Designing an antibody against Serratia proteamaculans acylphosphatase

Target acylphosphatase: MTQVCIAAYVYGVVQGVGFRYNTQHQATALGLSGYARNLDDGSVEVLACGEQPQVDKLVEWLKNGGPRSARVDRVLVEPRGAADFQGFSIRY

Starting antibody Fv: VH: QVQLVQSGAEVKKPGSSVKVSCKASGGSIKYDAISWVRQAPGQGLEYLGYILLVRNKRNYNEKFKGRVTITADKSTSTAYMELSSLRSEDTAVYYCARGEPMFVHPYGSMDVWGQGTMVTVSS VL: DVVMTQSPLSLPVTLGQPASISCRSSQSLLDIFGKNQLNWFQQRPGQSPRRLIYKASNRASGVPDRFSGSGSGTDFTLKISRVEAEDVGVYYCMQSVQSPVTFGQGTKLEIK

Folding the sequences together gives this model.
Amino acid sequence: MTQVCIAAYVYGVVQGVGFRYNTQHQATALGLSGYARNLDDGSVEVLACGEQPQVDKLVEWLKNGGPRSARVDRVLVEPRGAADFQGFSIRY
Amino acid sequence: QVQLVQSGAEVKKPGSSVKVSCKASGGSIKYDAISWVRQAPGQGLEYLGYILLVRNKRNYNEKFKGRVTITADKSTSTAYMELSSLRSEDTAVYYCARGEPMFVHPYGSMDVWGQGTMVTVSS
Amino acid sequence: DVVMTQSPLSLPVTLGQPASISCRSSQSLLDIFGKNQLNWFQQRPGQSPRRLIYKASNRASGVPDRFSGSGSGTDFTLKISRVEAEDVGVYYCMQSVQSPVTFGQGTKLEIK
């Protein structure tokens, strides 16, 4: 099974609104591994690894606004090399 | 609609430096990559590098890495390209363009171009 | 560096006839998402480049449907179904899968 990994940088009103928790739930339901982490610039870093179609679904969910509690202004996606994470966690 | 407006033409002597500005109007470039491309008279297009300020990332074509510096000022929505140690072969039109970062990205690149800045290097 | 090779470099065409421009890359342009990161640009005389096609086959906003792109991996084609006088200029392919970004040599389209 070929995995792909990406980092998505989500900008907007995305910290302090349950964004990482909702992203974890969404990513877990899609069978993705990785993490979500608040960054110092107010963005959230979402690193997701898994099957291409499932990664694409997560990215589309983020671009479409993510959870209702957030306002997503932009999602920037960068490729990452393959990595093996245990589940999808929230990081500090 | 975002437009990119570049600084005016420059005539420079060999060995000097030039700094070209690229100002966004009608919108924000906060989340965009700004790339620099040049074109010598009658020649093709050559990539210099880009800046993505929101991620604090810069990338330079290795051919120019020692001579080119790309910066941006978020507050004025302006990007800058400085080329040092100028030679006659640096005579070209220099363009800025808005687009996604040059490492793999799912969105298109260089969809808005500035009008170009002619830089002439002669004795 | 990824080498981008265009052919022909000069393309005289009778008004109203089709035109075809080839672009070949020294390496695959498929990214990790399976998308071909190949772009086509048009530069009319005295103007800045204008994007025509992105991801090999997607027409940019405002580009007439007589322009189409095709291909995958290393071989790509830009087609103009009926050449019009306004199509005069130089056409470039560009890859954005690897740094540095690289362009083809350009194809000069002229009305003969």

HC and LC mark the antibody's heavy and light chains, and residues with neither label belong to the target. Numbering is sequential along each chain. At the start, the antibody covers target strands bearing aromatic Y9 and Y11, charged R74 and E78, and nonpolar I6, L76, V77 and P79. All structures and binding changes here are computed, not measured in the lab. Each design is made from the template, the best design so far, and compared with it.

1. Problem: HC R55 hydrogen-bonds to Y9 and pairs with E78, HC H105 touches V77, and LC F33 lies against I6 and V77. What do HC R55W, HC H105W and LC F33S do? Solution: The design is predicted to bind far worse. It has no reliable placement on the target, so contacts cannot show which swap is responsible.

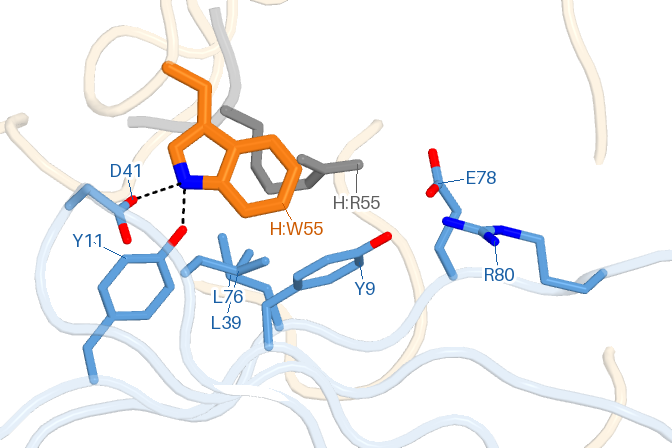
HC R55W, with the old side chain gray, the new one orange, and target residues including Y9 and E78 blue. In every panel, a dashed line is a polar contact in that particular model; the text follows the consensus of the predictions, so the two can differ.

2. Problem: HC E100 has no lasting target contact, and HC F103 rests on P79. What follows from HC E100W with HC F103Y? Solution: The modelled interaction is about the same, and the template stays. The tyrosine meets V77 and hydrogen-bonds to E78, while the tryptophan finds no steady partner.

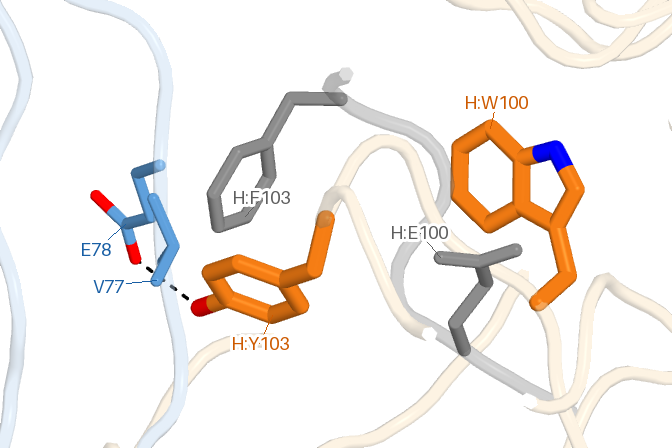
HC F103Y and HC E100W with target V77 and E78, the old binder overlaid on the new pose.

3. Problem: HC E100 and HC P101 lack steady contacts, while LC F33 touches I6 and V77. How do HC E100W, HC P101G and LC F33L fare? Solution: This is a far better predicted binder and becomes the template. The glycine backbone hydrogen-bonds to R74, the leucine settles on helix residues V55 and V59, and LC K35 pairs with D56. Glycine may free the third HC loop, and leucine may suit the nonpolar helix face, but no swap is tested alone.

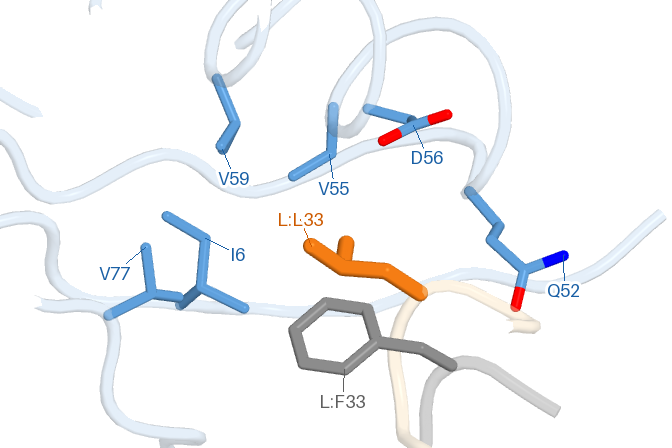
LC F33L with target I6, V55, V59 and V77.

4. Problem: HC F103 now leans on K63, and HC Y107 has no regular partner. What about HC F103Y with HC Y107P? Solution: The modelled interaction gets slightly stronger, and both swaps join the template. The tyrosine lies against V77 and E78, and the LC I32 backbone hydrogen-bonds to Q52. The proline makes no steady contact, so any contribution probably comes through loop shape.

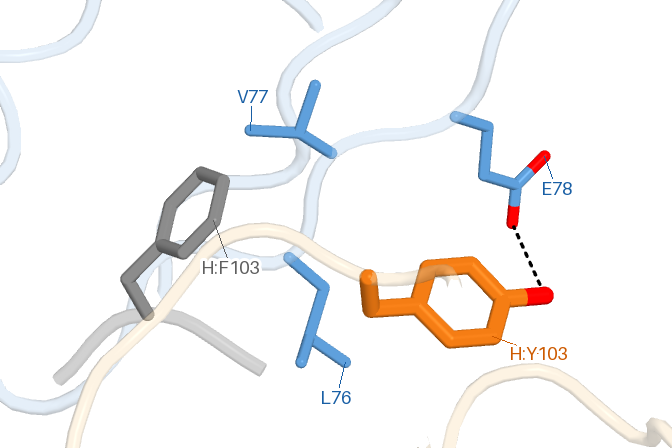
HC F103Y with target L76, V77 and E78, the old binder overlaid on the new pose.

5. Problem: HC Y31 touches Y11 and R74; HC R55 engages Y9, L76 and E78; HC H105 meets K63, R74 and V75. What happens with HC Y31Q, HC R55I and HC H105F? Solution: The design is expected to be a far weaker binder. Its position is uncertain, and with all three HC loops altered, no single swap can be blamed.

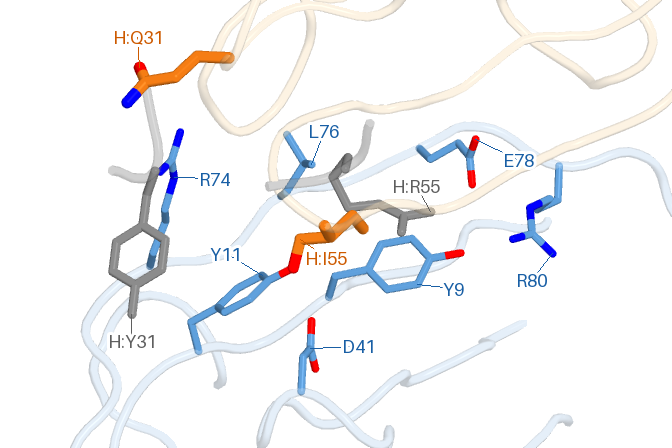
HC R55I and HC Y31Q with target Y9, Y11, R74 and E78.

6. Problem: HC R55 hydrogen-bonds to Y9, rests on Y9 and L76, and forms a salt bridge with E78. What does HC R55Y do alone? Solution: It gives a far poorer predicted binder, with no dependable pose. A rigid, neutral ring probably cannot reproduce arginine's reach and charged, hydrogen-bonding tip.

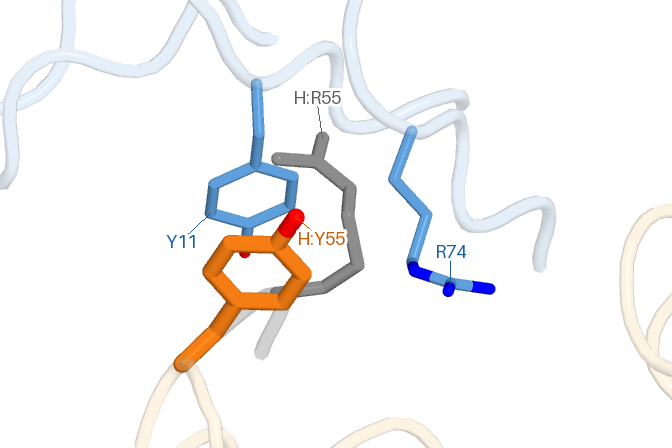
HC R55Y with target Y11 and R74, the old binder overlaid on the new pose.

7. Problem: HC Y103 touches V77 and E78, HC P106 has no steady contact, and LC L33 sits on V55 and V59. How do HC Y103F, HC P106A and LC L33F fare? Solution: Predicted binding hardly changes, and the template stays. The antibody shifts, with HC F103 grazing L76 and V77, and LC F33 meeting D56 and V59. Added contacts with R74 and K63 may offset lost salt bridges to E78.

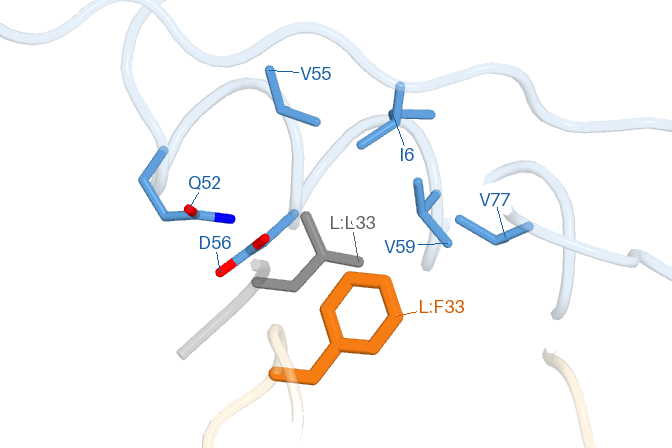
LC L33F with target V55, D56 and V59.

8. Problem: HC H105 lies against K63, R74 and V75, and LC L33 against V55 and V59. What comes of HC H105D with LC L33F? Solution: The modelled interaction gets weaker. The aspartate forms a salt bridge with K63, and the phenylalanine spreads over I6, Q52, V55 and D56, but LC I32 loses V4, I6 and Q52. The larger ring may displace its neighbor, although the aspartate could also be responsible.

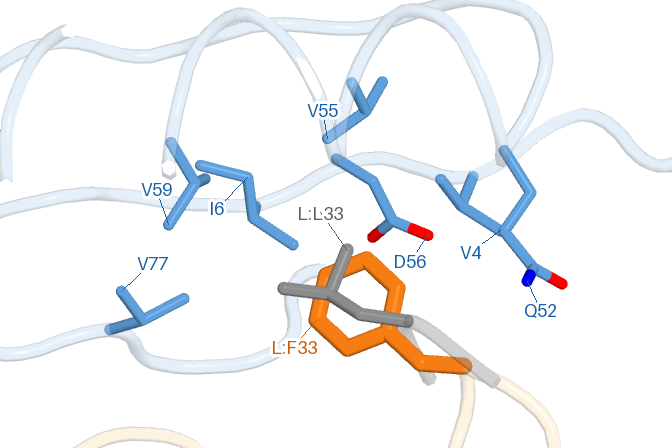
LC L33F with target V4, I6, Q52, V55 and D56.

9. Problem: HC Y103 rests on V77 and E78. What does HC Y103F do by itself? Solution: The design is predicted to bind about equally well, so the tyrosine stays. Phenylalanine keeps both contacts and adds L76, suggesting that the hydroxyl matters little.

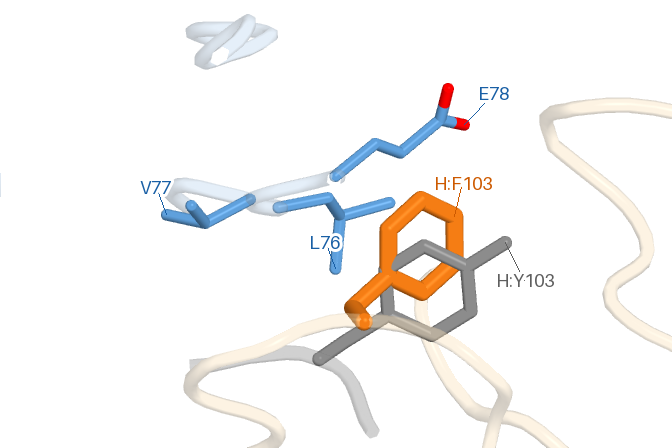
HC Y103F with target L76, V77 and E78.

10. Problem: HC Y31 lies against Y11 and R74, its backbone hydrogen-bonded to R74, while HC P106 lacks a steady partner. What follows from HC Y31E and HC P106E? Solution: A far weaker binder is expected. HC E31 keeps Y11 and the backbone bond but stops packing against R74, and HC E106 forms a salt bridge with R74. Losing the ring, along with some LC contacts, may outweigh the new charge pair.

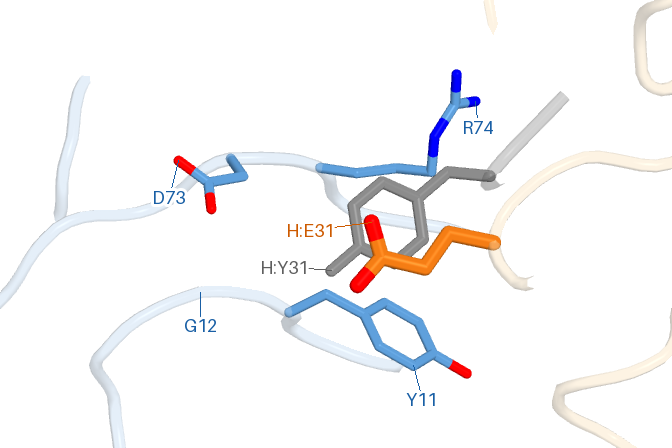
HC Y31E with target Y11, G12, D73 and R74.

11. Problem: HC D32 forms a salt bridge with R74. How does HC D32Y fare? Solution: The modelled interaction holds about level, and the template stays. Tyrosine lies against R74, and the HC G101 backbone hydrogen-bonds to that arginine, so the charge pair appears replaceable.

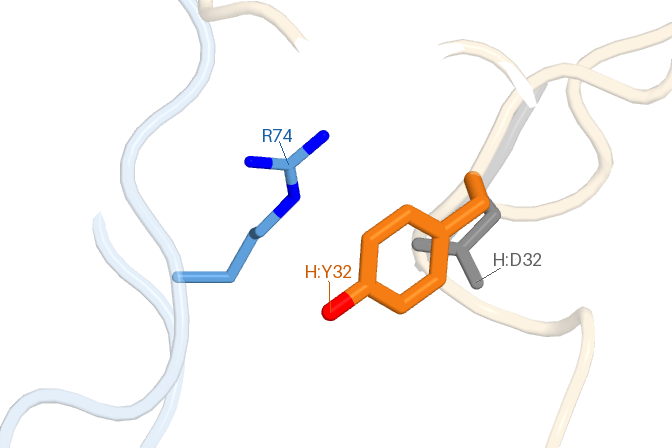
HC D32Y with target R74.

12. Problem: HC R55 engages Y9, L76 and E78, HC K57 pairs with E78, and HC V104 grazes V75. What do HC R55V, HC K57H and HC V104M do? Solution: The design is predicted to bind far worse and cannot be placed reliably. Losing the arginine is the likeliest cause, since every design replacing it fares similarly.

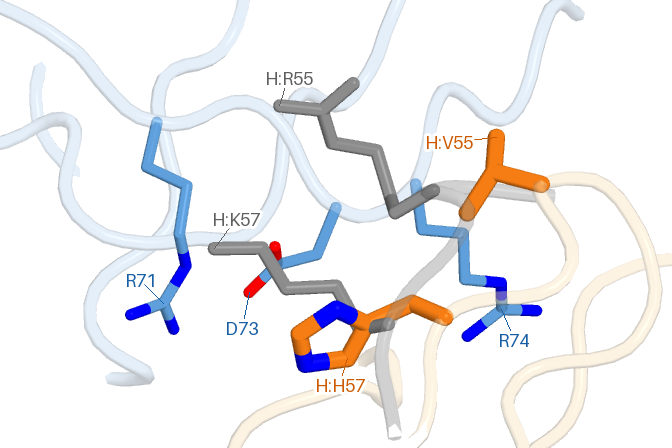
HC R55V and HC K57H with target R71, D73 and R74, the old binder overlaid on the new pose.

13. Problem: HC V104 brushes V75, and HC H105 touches K63, R74 and V75. What about HC V104Y with HC H105V? Solution: This is a comparable predicted binder, and the template is kept. The tyrosine reaches L76 and the valine retains R74 and V75, suggesting that both positions tolerate some change in size.

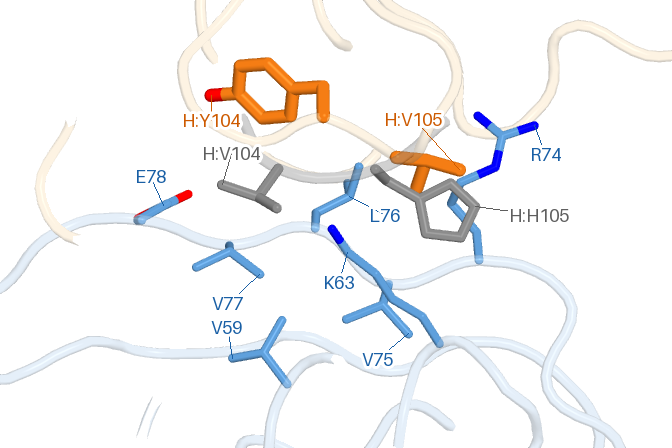
HC H105V and HC V104Y with target K63, R74, V75 and L76.

14. Problem: HC Y103 touches V77 and E78; LC I32 contacts V4, I6, P79 and Q52; LC G34 skims Q52. What happens with HC Y103R, LC I32W and LC G34H? Solution: The result is a poorer predicted binder. The arginine scarcely reaches V77, the tryptophan covers I6 and V77 through P79, and the histidine meets Q52. The antibody shifts, perhaps because of the added LC bulk or the missing HC ring.

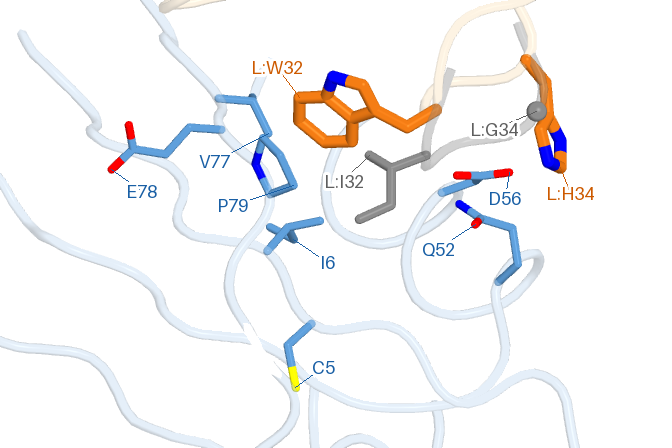
LC I32W and LC G34H with target I6, Q52, V77, E78 and P79.

15. Problem: HC M102 rests on P79, and LC K55 sits near the similarly charged K63. What do HC M102I and LC K55D do? Solution: Predicted binding is about unchanged, and neither swap is kept. In a shifted pose, the isoleucine touches K63 and pairs backbones with V77, while the aspartate finds no lasting partner. Lost salt bridges to E78 may balance the gains.

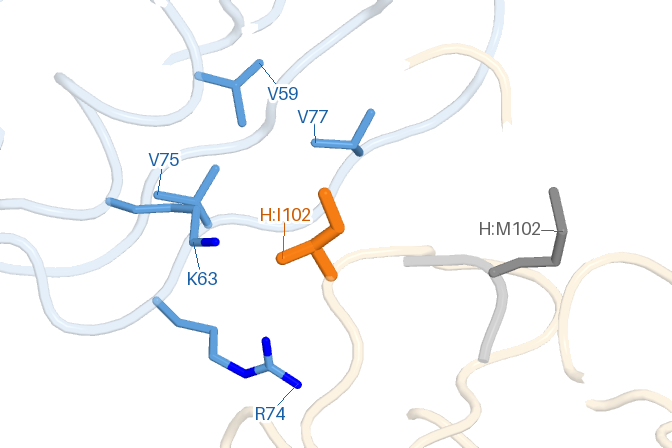
HC M102I with target K63, R74 and V77, the old binder overlaid on the new pose.

16. Problem: HC M102 lies against P79. What does HC M102Q do alone? Solution: The design is predicted to bind better and becomes the template. Glutamine hydrogen-bonds to K63, both it and HC V104 pair backbones with V77, and HC W100 meets R74. Salt bridges from HC D32 to R74 and HC R55 to E78 disappear. Isoleucine also pairs with V77 in design 15, so the advantage may lie in an amide that can accept a hydrogen bond from lysine.

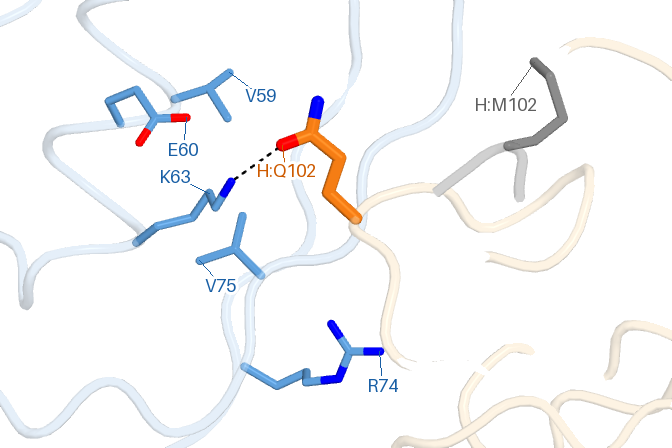
HC M102Q with target V59, E60, K63, R74 and V75, the old binder overlaid on the new pose.

Design 16 is the best overall, with a confidently modelled interface, and is expected to be a far stronger binder than the start. It carries HC E100W, HC P101G, HC M102Q, HC F103Y, HC Y107P and LC F33L.

Final sequence: VH: QVQLVQSGAEVKKPGSSVKVSCKASGGSIKYDAISWVRQAPGQGLEYLGYILLVRNKRNYNEKFKGRVTITADKSTSTAYMELSSLRSEDTAVYYCARGWGQYVHPPGSMDVWGQGTMVTVSS VL: DVVMTQSPLSLPVTLGQPASISCRSSQSLLDILGKNQLNWFQQRPGQSPRRLIYKASNRASGVPDRFSGSGSGTDFTLKISRVEAEDVGVYYCMQSVQSPVTFGQGTKLEIK

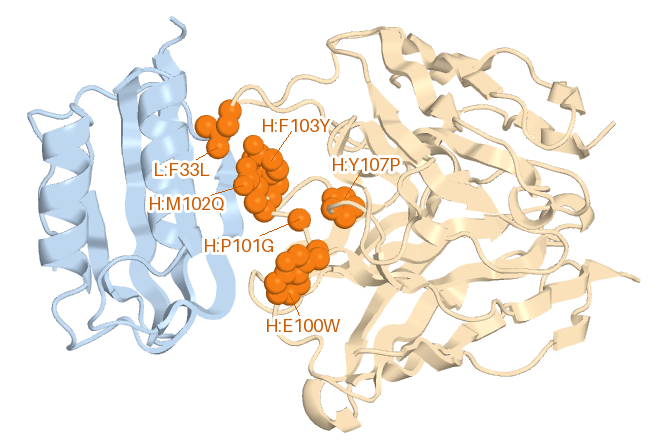
The final complex, with the target pale blue, the antibody pale orange, and side chains that differ from the start as orange spheres.

The predictions favor arginine at HC 55, probably for its contact with Y9, since its salt bridge to E78 can be lost. Around R74, they favor an aromatic ring at HC 31 and glycine at HC 101, though neither is tested alone. The third HC loop does best pairing backbones with V77, with glutamine at HC 102 reaching K63 and a ring at HC 103, where tyrosine and phenylalanine fare alike. Medium-sized nonpolar side chains appear to suit LC 32, against V4, I6 and P79, and LC 33, against V55 and V59.

The predictions argue against replacing HC R55 and, less certainly, against crowding the first LC loop. They also give no support to adding acids to the third HC loop for extra salt bridges: both designs that do so are poorer predicted binders.